User: What surface does this minibinder cover on its target, an ASCH domain-containing protein from Pseudonocardiaceae?

Target: MTTHTATRAVEGRRALSIRQPWAALILAGHKPVENRTWGTRWRGVLLLHAGQRPDPHATTLAARYGITSPPTGAYLGTAVLADVHHDRDCGGCTAWSEPGVWHWVLTHPRAFAEPIRAPGQRGLYTPPTAITTHATVRAVEEVA

Starting binder: MRKLKYRVEFIDGSPMEVYVTEKGQYIIVIRGGVVYSKKRFKKVFKRFLKNAKDIIKSFEEIK

Predicted starting complex, target first:
Amino acid sequence: MTTHTATRAVEGRRALSIRQPWAALILAGHKPVENRTWGTRWRGVLLLHAGQRPDPHATTLAARYGITSPPTGAYLGTAVLADVHHDRDCGGCTAWSEPGVWHWVLTHPRAFAEPIRAPGQRGLYTPPTAITTHATVRAVEEVA
Amino acid sequence: MRKLKYRVEFIDGSPMEVYVTEKGQYIIVIRGGVVYSKKRFKKVFKRFLKNAKDIIKSFEEIK
């Protein structure tokens, strides 16, 4: 019976692909905002995917948080997309927010015990059913 | 100088905290915080509680 809660939490999820090491910084809880040139009205539990190609500009910054060689080309975990607003509405809501773009506020980051290797997609997308099923099984195993 | 205003407990036992500053700003805290005005915080928090209902165990307003 306890497994039903984890299954429900994964249902209806969307996914977002984010370049490393930014995805790892989000999942570790250091980076509460993802910056995008576009927004969405959708809210819910977001599957976080690490893109294949990392951002080399952030390597030194991530290393200061103990993040080195984070996984790429994989789903890494979840976070709750709590808010999406444009920078003009806040003028900078965290040290991680960028001017002139949409700020995607992510709470409750939870990393999977192991990444789920798979390609991502552009934008805010519905992940393949196989990925959703795989993520549900991992959540059940962690509760048990 | 900030005061704890809300504590949310997720079903996995992990917390989310909300603080209020002396200027009346609300900060949703993970390790780093995201700053809101009171008005924007109220809208965001209400929507968050509704949309994350299935993974929130409880929440408490601190007096």
């Amino acid at each position: 019976m306890t497994t039903h809660t984890a299954t429900r939490a994964v249902e209806g999820r969307r996914a977002l692909s984010i370049r490393q090491p930014w995805a790892a910084l989000i999942l570790a809880g250091h980076k509460p905002v993802e910056n995008r040139t576009w927004g969405t009205r959708w809210r819910g539990v977001l599957l976080l995917h690490a893109g294949q190609r990392p951002d080399p500009h952030a390597t030194t910054l991530a290393a200061r948080y103990g993040i080195t060689s984070p996984p790429t080309g994989a789903y890494l975990g979840t976070a709750v997309l709590a808010d999406v607003h444009h920078d003009r509405d806040c003028g900078g809501c965290t040290a991680w927010s960028e001017p002139g773009v949409w700020h995607w506020v992510l709470t409750h980051p939870r990393a999977f015990a192991e990444p789920i290797r798979a390609p991502g997609q552009r934008g805010l997308y519905t992940p393949p059913t196989a990925i959703t099923t795989h993520a549900t099984v991992r959540a059940v195993e962690e509760v048990a | 100088m900030r005061k704890l205003k809300y504590r949310v407990e997720f079903i996995d036992g992990s917390p989310m905290e909300v603080y209020v500053t002396e200027k009346g700003q609300y900060i949703i805290v993970i390790r780093g915080g995201v700053v809101y005005s009171k008005k924007r915080f109220k809208k965001v928090f209400k929507r968050f509680l509704k949309n994350a209902k299935d993974i929130i165990k409880s929440f408490e307003e601190i007096k």

Advisor: It covers the target's strand residues Val80, Asp83, His85, Val105 and Thr107, along with loops carrying Gly29, Pro32, Arg43, Cys93, Thr94, His108 and Arg110. All structures and effects on binding here are computed estimates, not measurements.

User: What does G33I+Y36F+R47K do to the binder?

Advisor: It brings a large predicted loss, with no reliable pose. In the starting design, binder Gly33 hydrogen-bonds through its backbone to target Thr94, and binder Tyr36 to target Asp83. Isoleucine may crowd the first site and phenylalanine lacks the hydroxyl for the second, but the three substitutions cannot be judged separately.

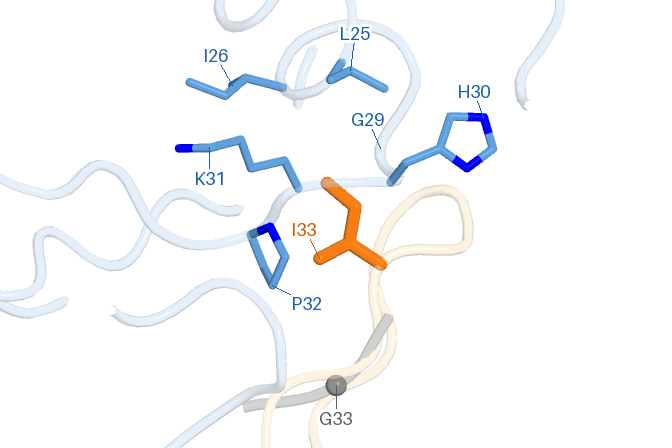
G33I overlaid on the earlier pose near target Gly29, His30 and Pro32, with the old side chain gray, the new one orange and target residues blue. Only one of the repeated predictions is pictured each time, with dashes for its possible hydrogen bonds; the text follows the consensus of the predictions, so the two can differ.

User: And R31P+V35T?

Advisor: Predicted affinity increases, making this the working design. The binder's loop residue Pro31 still touches target Gly29, though it lacks the amide hydrogen to keep arginine's backbone bond there. Binder Thr35 preserves the backbone pairing with target Cys93. Proline may stiffen the loop, but either substitution could be responsible.

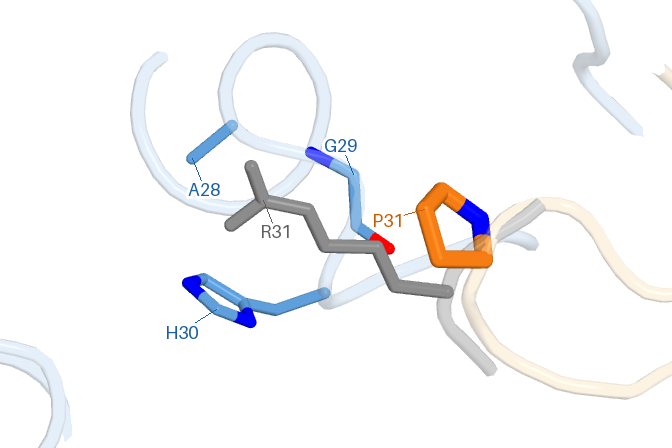
R31P beside target Ala28, Gly29 and His30.

User: What about I30E in that loop?

Advisor: The modelled interface deteriorates sharply. Isoleucine lies against target Pro32, Leu106 and Thr107; glutamate keeps only Thr107 of these and bonds to the His108 backbone. The pose shifts and the bond to target Thr94 disappears, suggesting that a charge fits poorly here in this design.

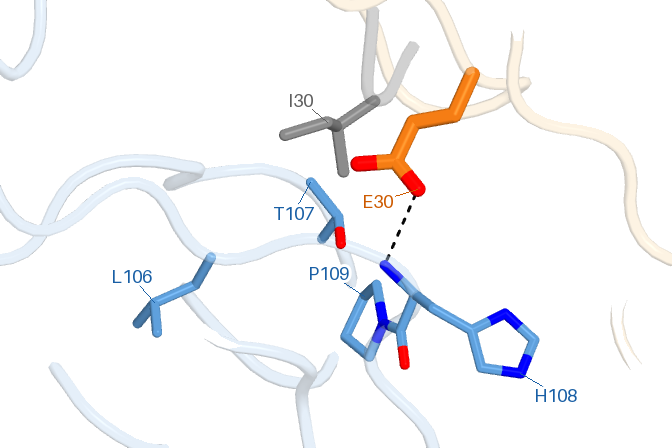
I30E near target Leu106 through Pro109, with the old binder overlaid on the new pose.

User: Suppose it comes as S14E+I30E+A52F?

Advisor: That is a predicted gain, and all three carry forward. Binder Glu30 only grazes the target, and Glu14 makes a backbone bond to target His108. On the binder's helix, Ala52 hardly reaches target Val80, whereas Phe52 spreads across Arg43, Gly44, Val80 and Leu81. That added packing plausibly offsets Glu30, though its share is not isolated.

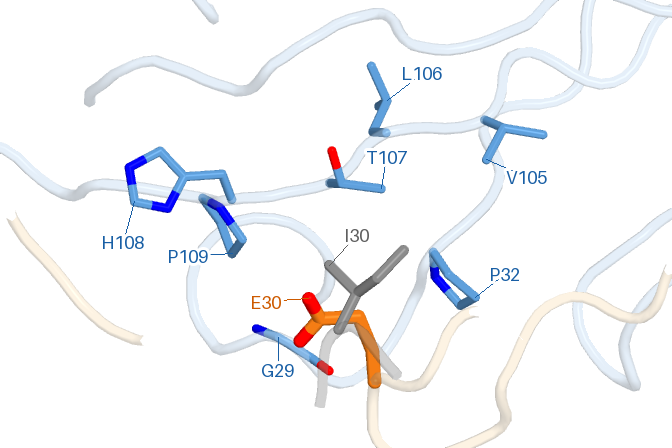
I30E near target Pro32, Thr107 and His108.

User: How does T21D fare, on the second strand?

Advisor: It ranks higher and joins the working design. Neither residue makes lasting contact with the target, so the contacts do not explain the gain.

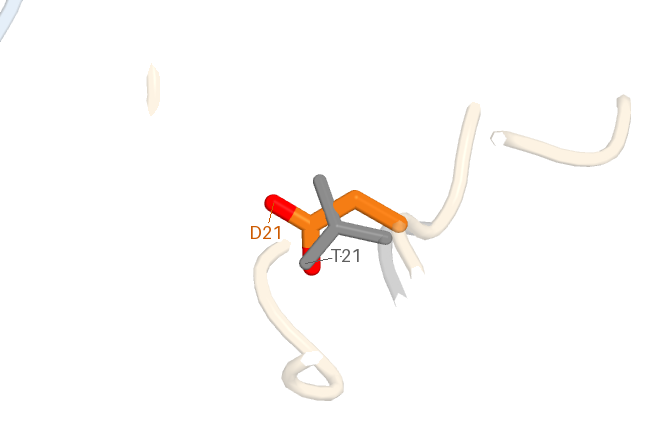
T21D, with no target residue close enough to draw.

User: What happens with G13Q+G32V+R40V?

Advisor: Predicted affinity decreases steeply, and no dependable pose emerges. In the working design, binder Gly32 pairs with the backbone of target Gly29, while binder Arg40 forms a salt bridge with target Asp83 and bonds to His85. Valine cannot make those side-chain bonds, and replacing either glycine may strain a loop.

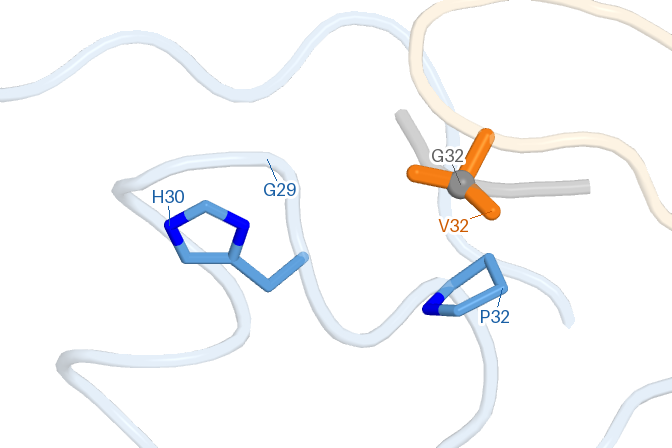
G32V near target Gly29, His30 and Pro32.

User: And I55S, just past the helix?

Advisor: It is predicted to diminish binding greatly. Isoleucine only brushes target Val45 and Val80, yet with serine the binder also loses its Asp12 salt bridge to target Arg110 and its Met16 contact with target Thr107. Perhaps the hydrophobic side chain supports the binder's own fold.

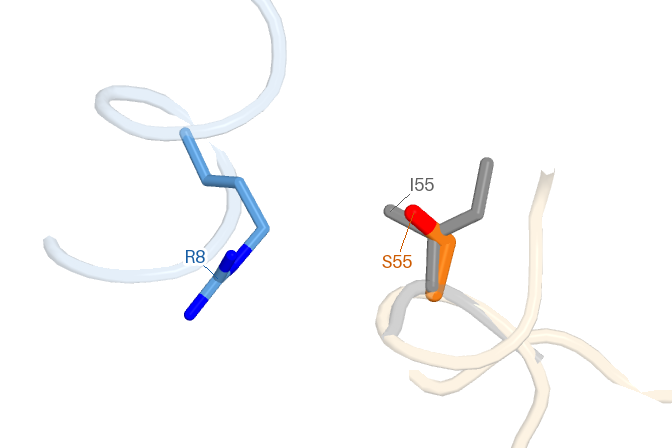
I55S near target Arg8, with the old binder overlaid on the new pose.

User: What does P31L give?

Advisor: A predicted loss. Leucine reaches beyond target Gly29 to Pro32, Leu106, Thr107 and Pro109, so touching more of the target does not guarantee a better design.

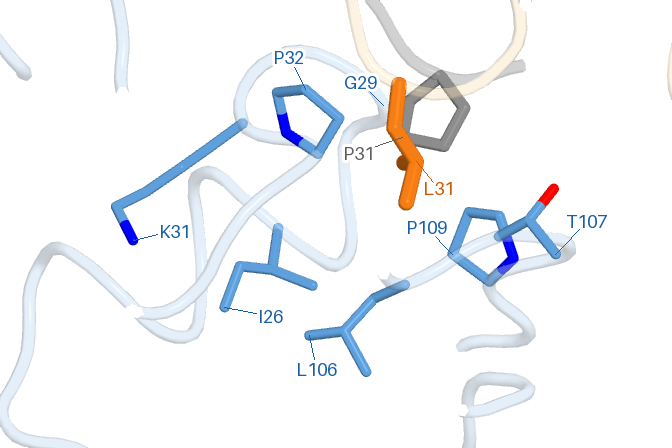
P31L among target Gly29, Pro32, Leu106, Thr107 and Pro109.

User: And P31F?

Advisor: This also ranks lower, although phenylalanine meets target Gly29 and Pro109. Both results suggest that proline's backbone restraint matters more than added hydrophobic surface, and Pro31 stays.

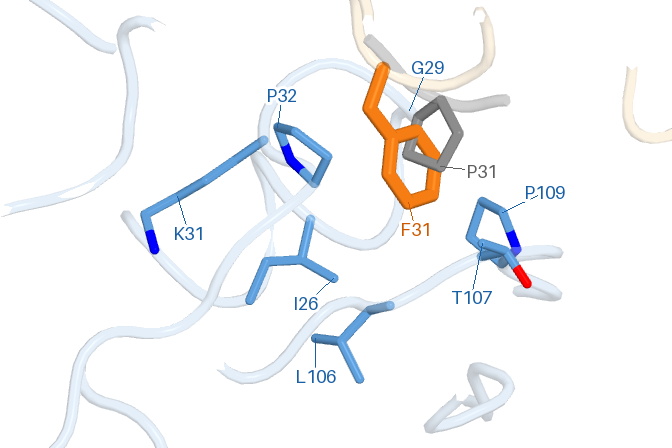
P31F near target Gly29, Pro32 and Pro109.

User: How about S37T+K53P+I55L?

Advisor: Predicted affinity is essentially unchanged, so the variant is not adopted. Binder positions 37 and 53 have no stable target contact, and Leu55 skims target Val45 and Val80 as isoleucine does. That fits a need for hydrophobic bulk at 55.

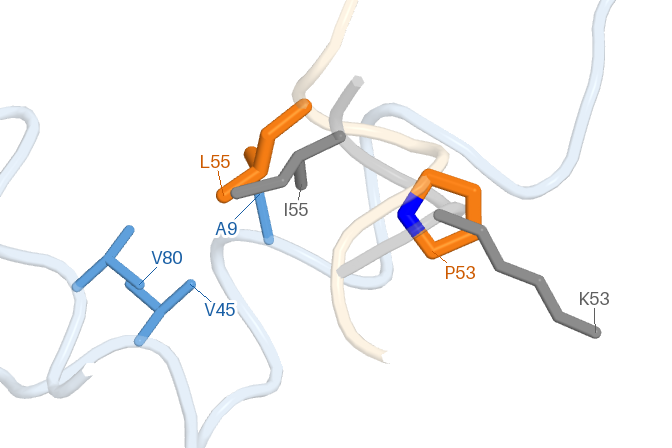
I55L and K53P near target Ala9, Val45 and Val80.

User: What comes of M16Y+R40T+N51W?

Advisor: A large predicted loss, with the binder's placement uncertain. The variant replaces the methionine resting on target Thr107, removes the arginine bonded to target Asp83 and His85, and puts a bulky ring near target Arg43. Any of these could contribute.

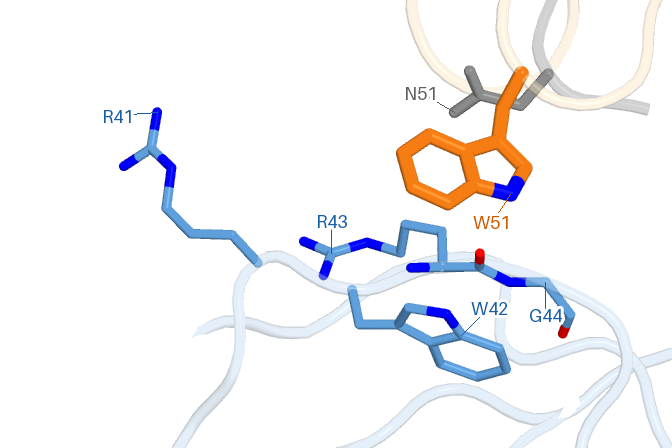
N51W beside target Arg41, Trp42, Arg43 and Gly44.

User: What about G32Y alone?

Advisor: The modelled interface deteriorates badly. Tyrosine contacts target His30, Pro32 and Tyr65, but glycine's backbone bond to target Gly29 is gone. The loop probably needs a conformation that glycine adopts most easily.

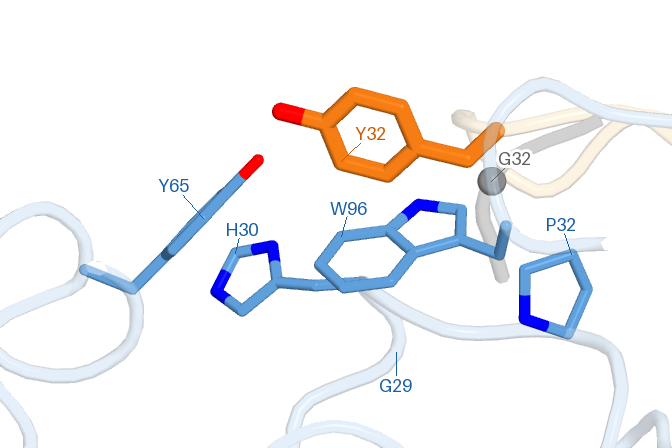
G32Y among target Gly29, His30, Pro32, Tyr65 and Trp96.

User: And G33F+Y36I, on the fourth strand?

Advisor: It ranks far lower and yields no trustworthy pose. Again, the glycine bonded to target Thr94 and the tyrosine bonded to target Asp83 change together. Crowding or the missing hydroxyl could explain it, and neither is tested alone.

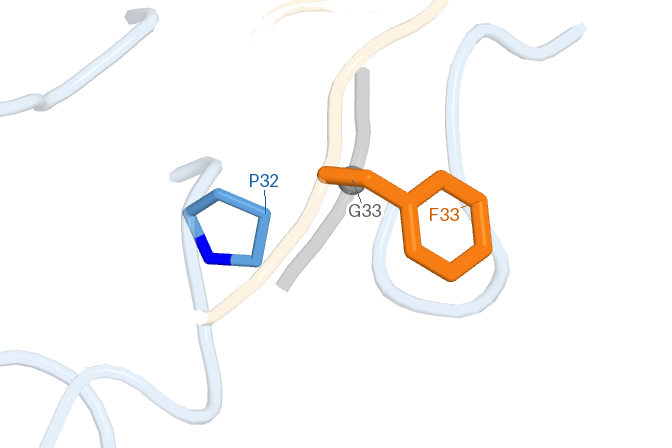
G33F beside target Pro32.

User: What does F10L do on the first strand?

Advisor: Predicted affinity decreases markedly. Leucine still touches target His108, but binder Asp12 loses its backbone bond to that residue, and binder Met16 and Pro31 leave target Thr107 and Gly29. An aromatic ring may hold this edge of the interface in place.

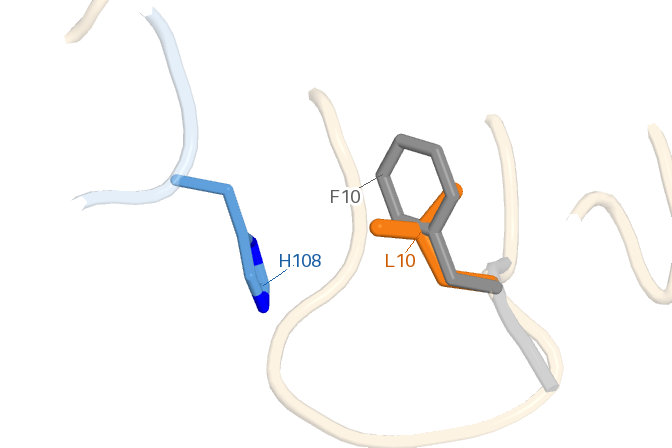
F10L beside target His108, with the old binder overlaid on the new pose.

User: How does G32E+V34Q+F52S compare?

Advisor: It is predicted to diminish binding severely. Binder Glu32 loses the bond to target Gly29. Binder Gln34 keeps target Val105 but gives up valine's contacts with Pro32 and Cys93, and binder Ser52 scarcely reaches target Val80. Backbone bonds to target Cys93 and Thr94 also vanish, so the damage looks widespread.

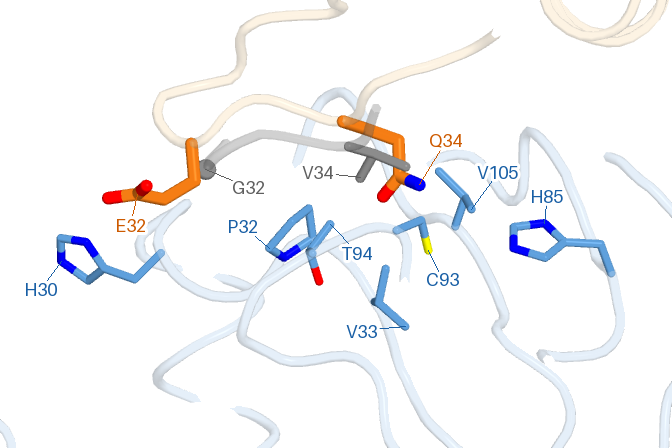
V34Q and G32E near target Pro32, Cys93, Thr94 and Val105.

User: And F10Y+V29E+E30N?

Advisor: The modelled interface improves, and this becomes the working design. Where glutamate made only glancing contact, binder Asn30 settles against target Thr107 and His108 and hydrogen-bonds to the latter's backbone. Binder Tyr10 keeps a ring against target His108, while Glu29 has no persistent contact. The neutral amide is a plausible contributor, though not an isolated one.

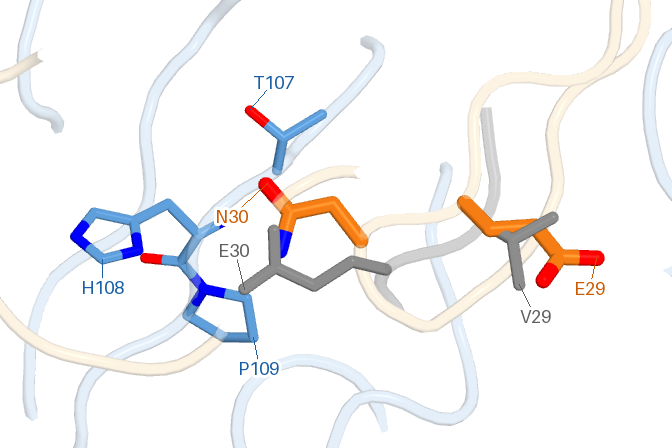
E30N and V29E near target Thr107, His108 and Pro109.

User: What about Y10S+V34F+N51F?

Advisor: The predicted loss is large, and the pose is unresolved. Serine removes the ring beside target His108, while Phe34 may be too big for valine's place among target Pro32, Cys93 and Val105. The effect of Phe51, near target Arg43, cannot be separated from these.

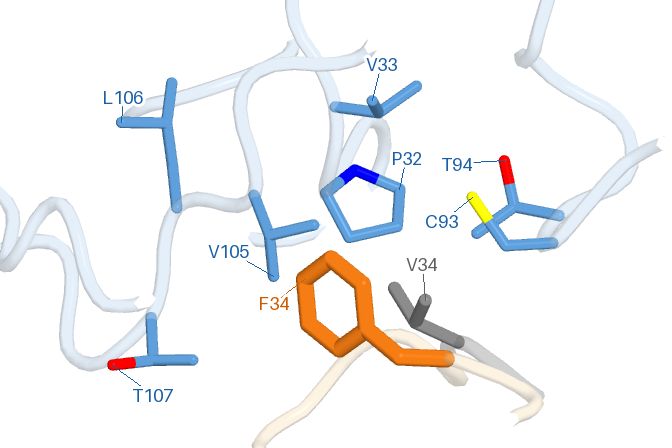
V34F among target Pro32, Val33, Cys93 and Val105.

User: How does V34I+F52W do?

Advisor: It ranks much lower. Binder Ile34 keeps valine's contacts and adds target Val33, while binder Trp52 trades target Arg43 for Val45. Binder Asn30 loses its bonds to target His108, so extra bulk at either site may nudge the binder out of register.

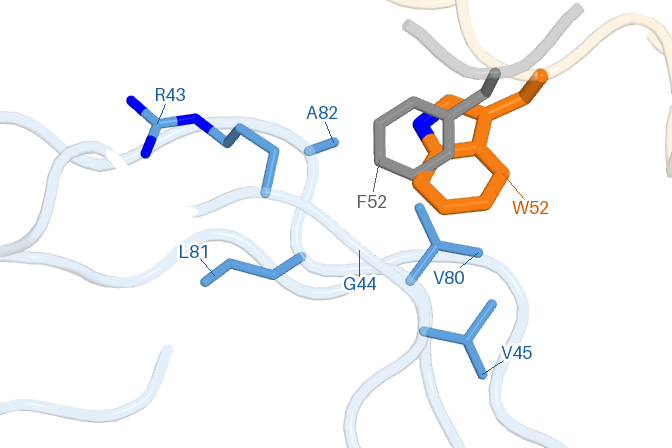
F52W near target Arg43, Gly44, Val45 and Val80.

User: And D54M?

Advisor: There is no appreciable predicted change, and Asp54 stays. Neither residue holds a contact with the target. Binder Asn30 loses its backbone-to-backbone bond with target His108, suggesting that this one bond is not essential.

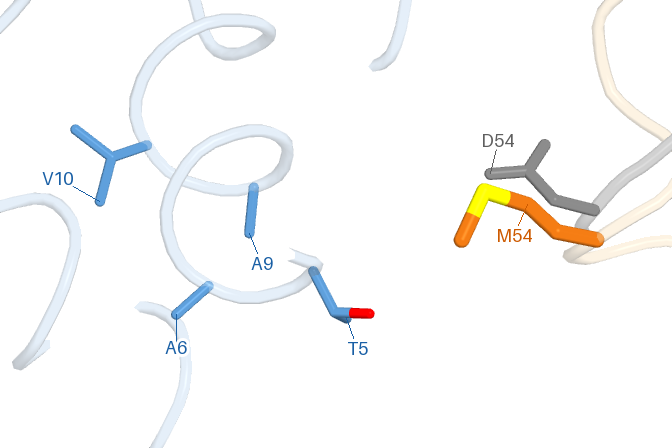
D54M near target Thr5, Ala6, Ala9 and Val10.

User: Which design is best overall?

Advisor: The one carrying F10Y+S14E+T21D+V29E+I30N+R31P+V35T+A52F, which ranks far above the start and has a confidently predicted interface.

Final binder: MRKLKYRVEYIDGEPMEVYVDEKGQYIIENPGGVTYSKKRFKKVFKRFLKNFKDIIKSFEEIK

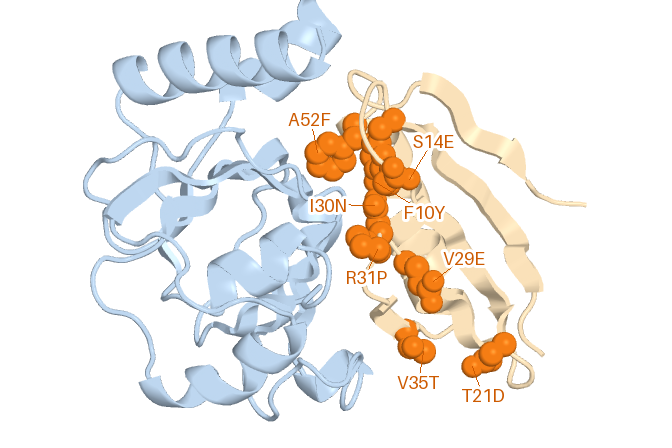
The final complex, with the target pale blue, the binder pale orange and side chains that differ from the start as orange spheres.

User: So what does this target want from a binder?

Advisor: The predictions favor a close backbone fit along binder positions 31 to 35: proline at 31, glycines at 32 and 33 bonded to target Gly29 and Thr94, and a strand pairing with target Cys93. Compact Val34 suits the space among target Pro32, Cys93 and Val105.

Around target Thr107, His108 and Arg110, they favor an aromatic ring at binder position 10 and a neutral asparagine at 30, with Met16 providing packing and Asp12 a salt bridge. Binder Tyr36 bonds to target Asp83, Arg40 lies against target His85, and Phe48 and Phe52 cover the patch around target Val80. Position 55 appears to need a hydrophobic side chain.

The predictions disfavor replacing Pro31 or Gly32 with bulky residues, losing the ring at 10, or making 55 small and polar. Changing Gly33, Val34, Tyr36, Arg40 or Phe52 also looks risky, though that evidence comes only from combined substitutions.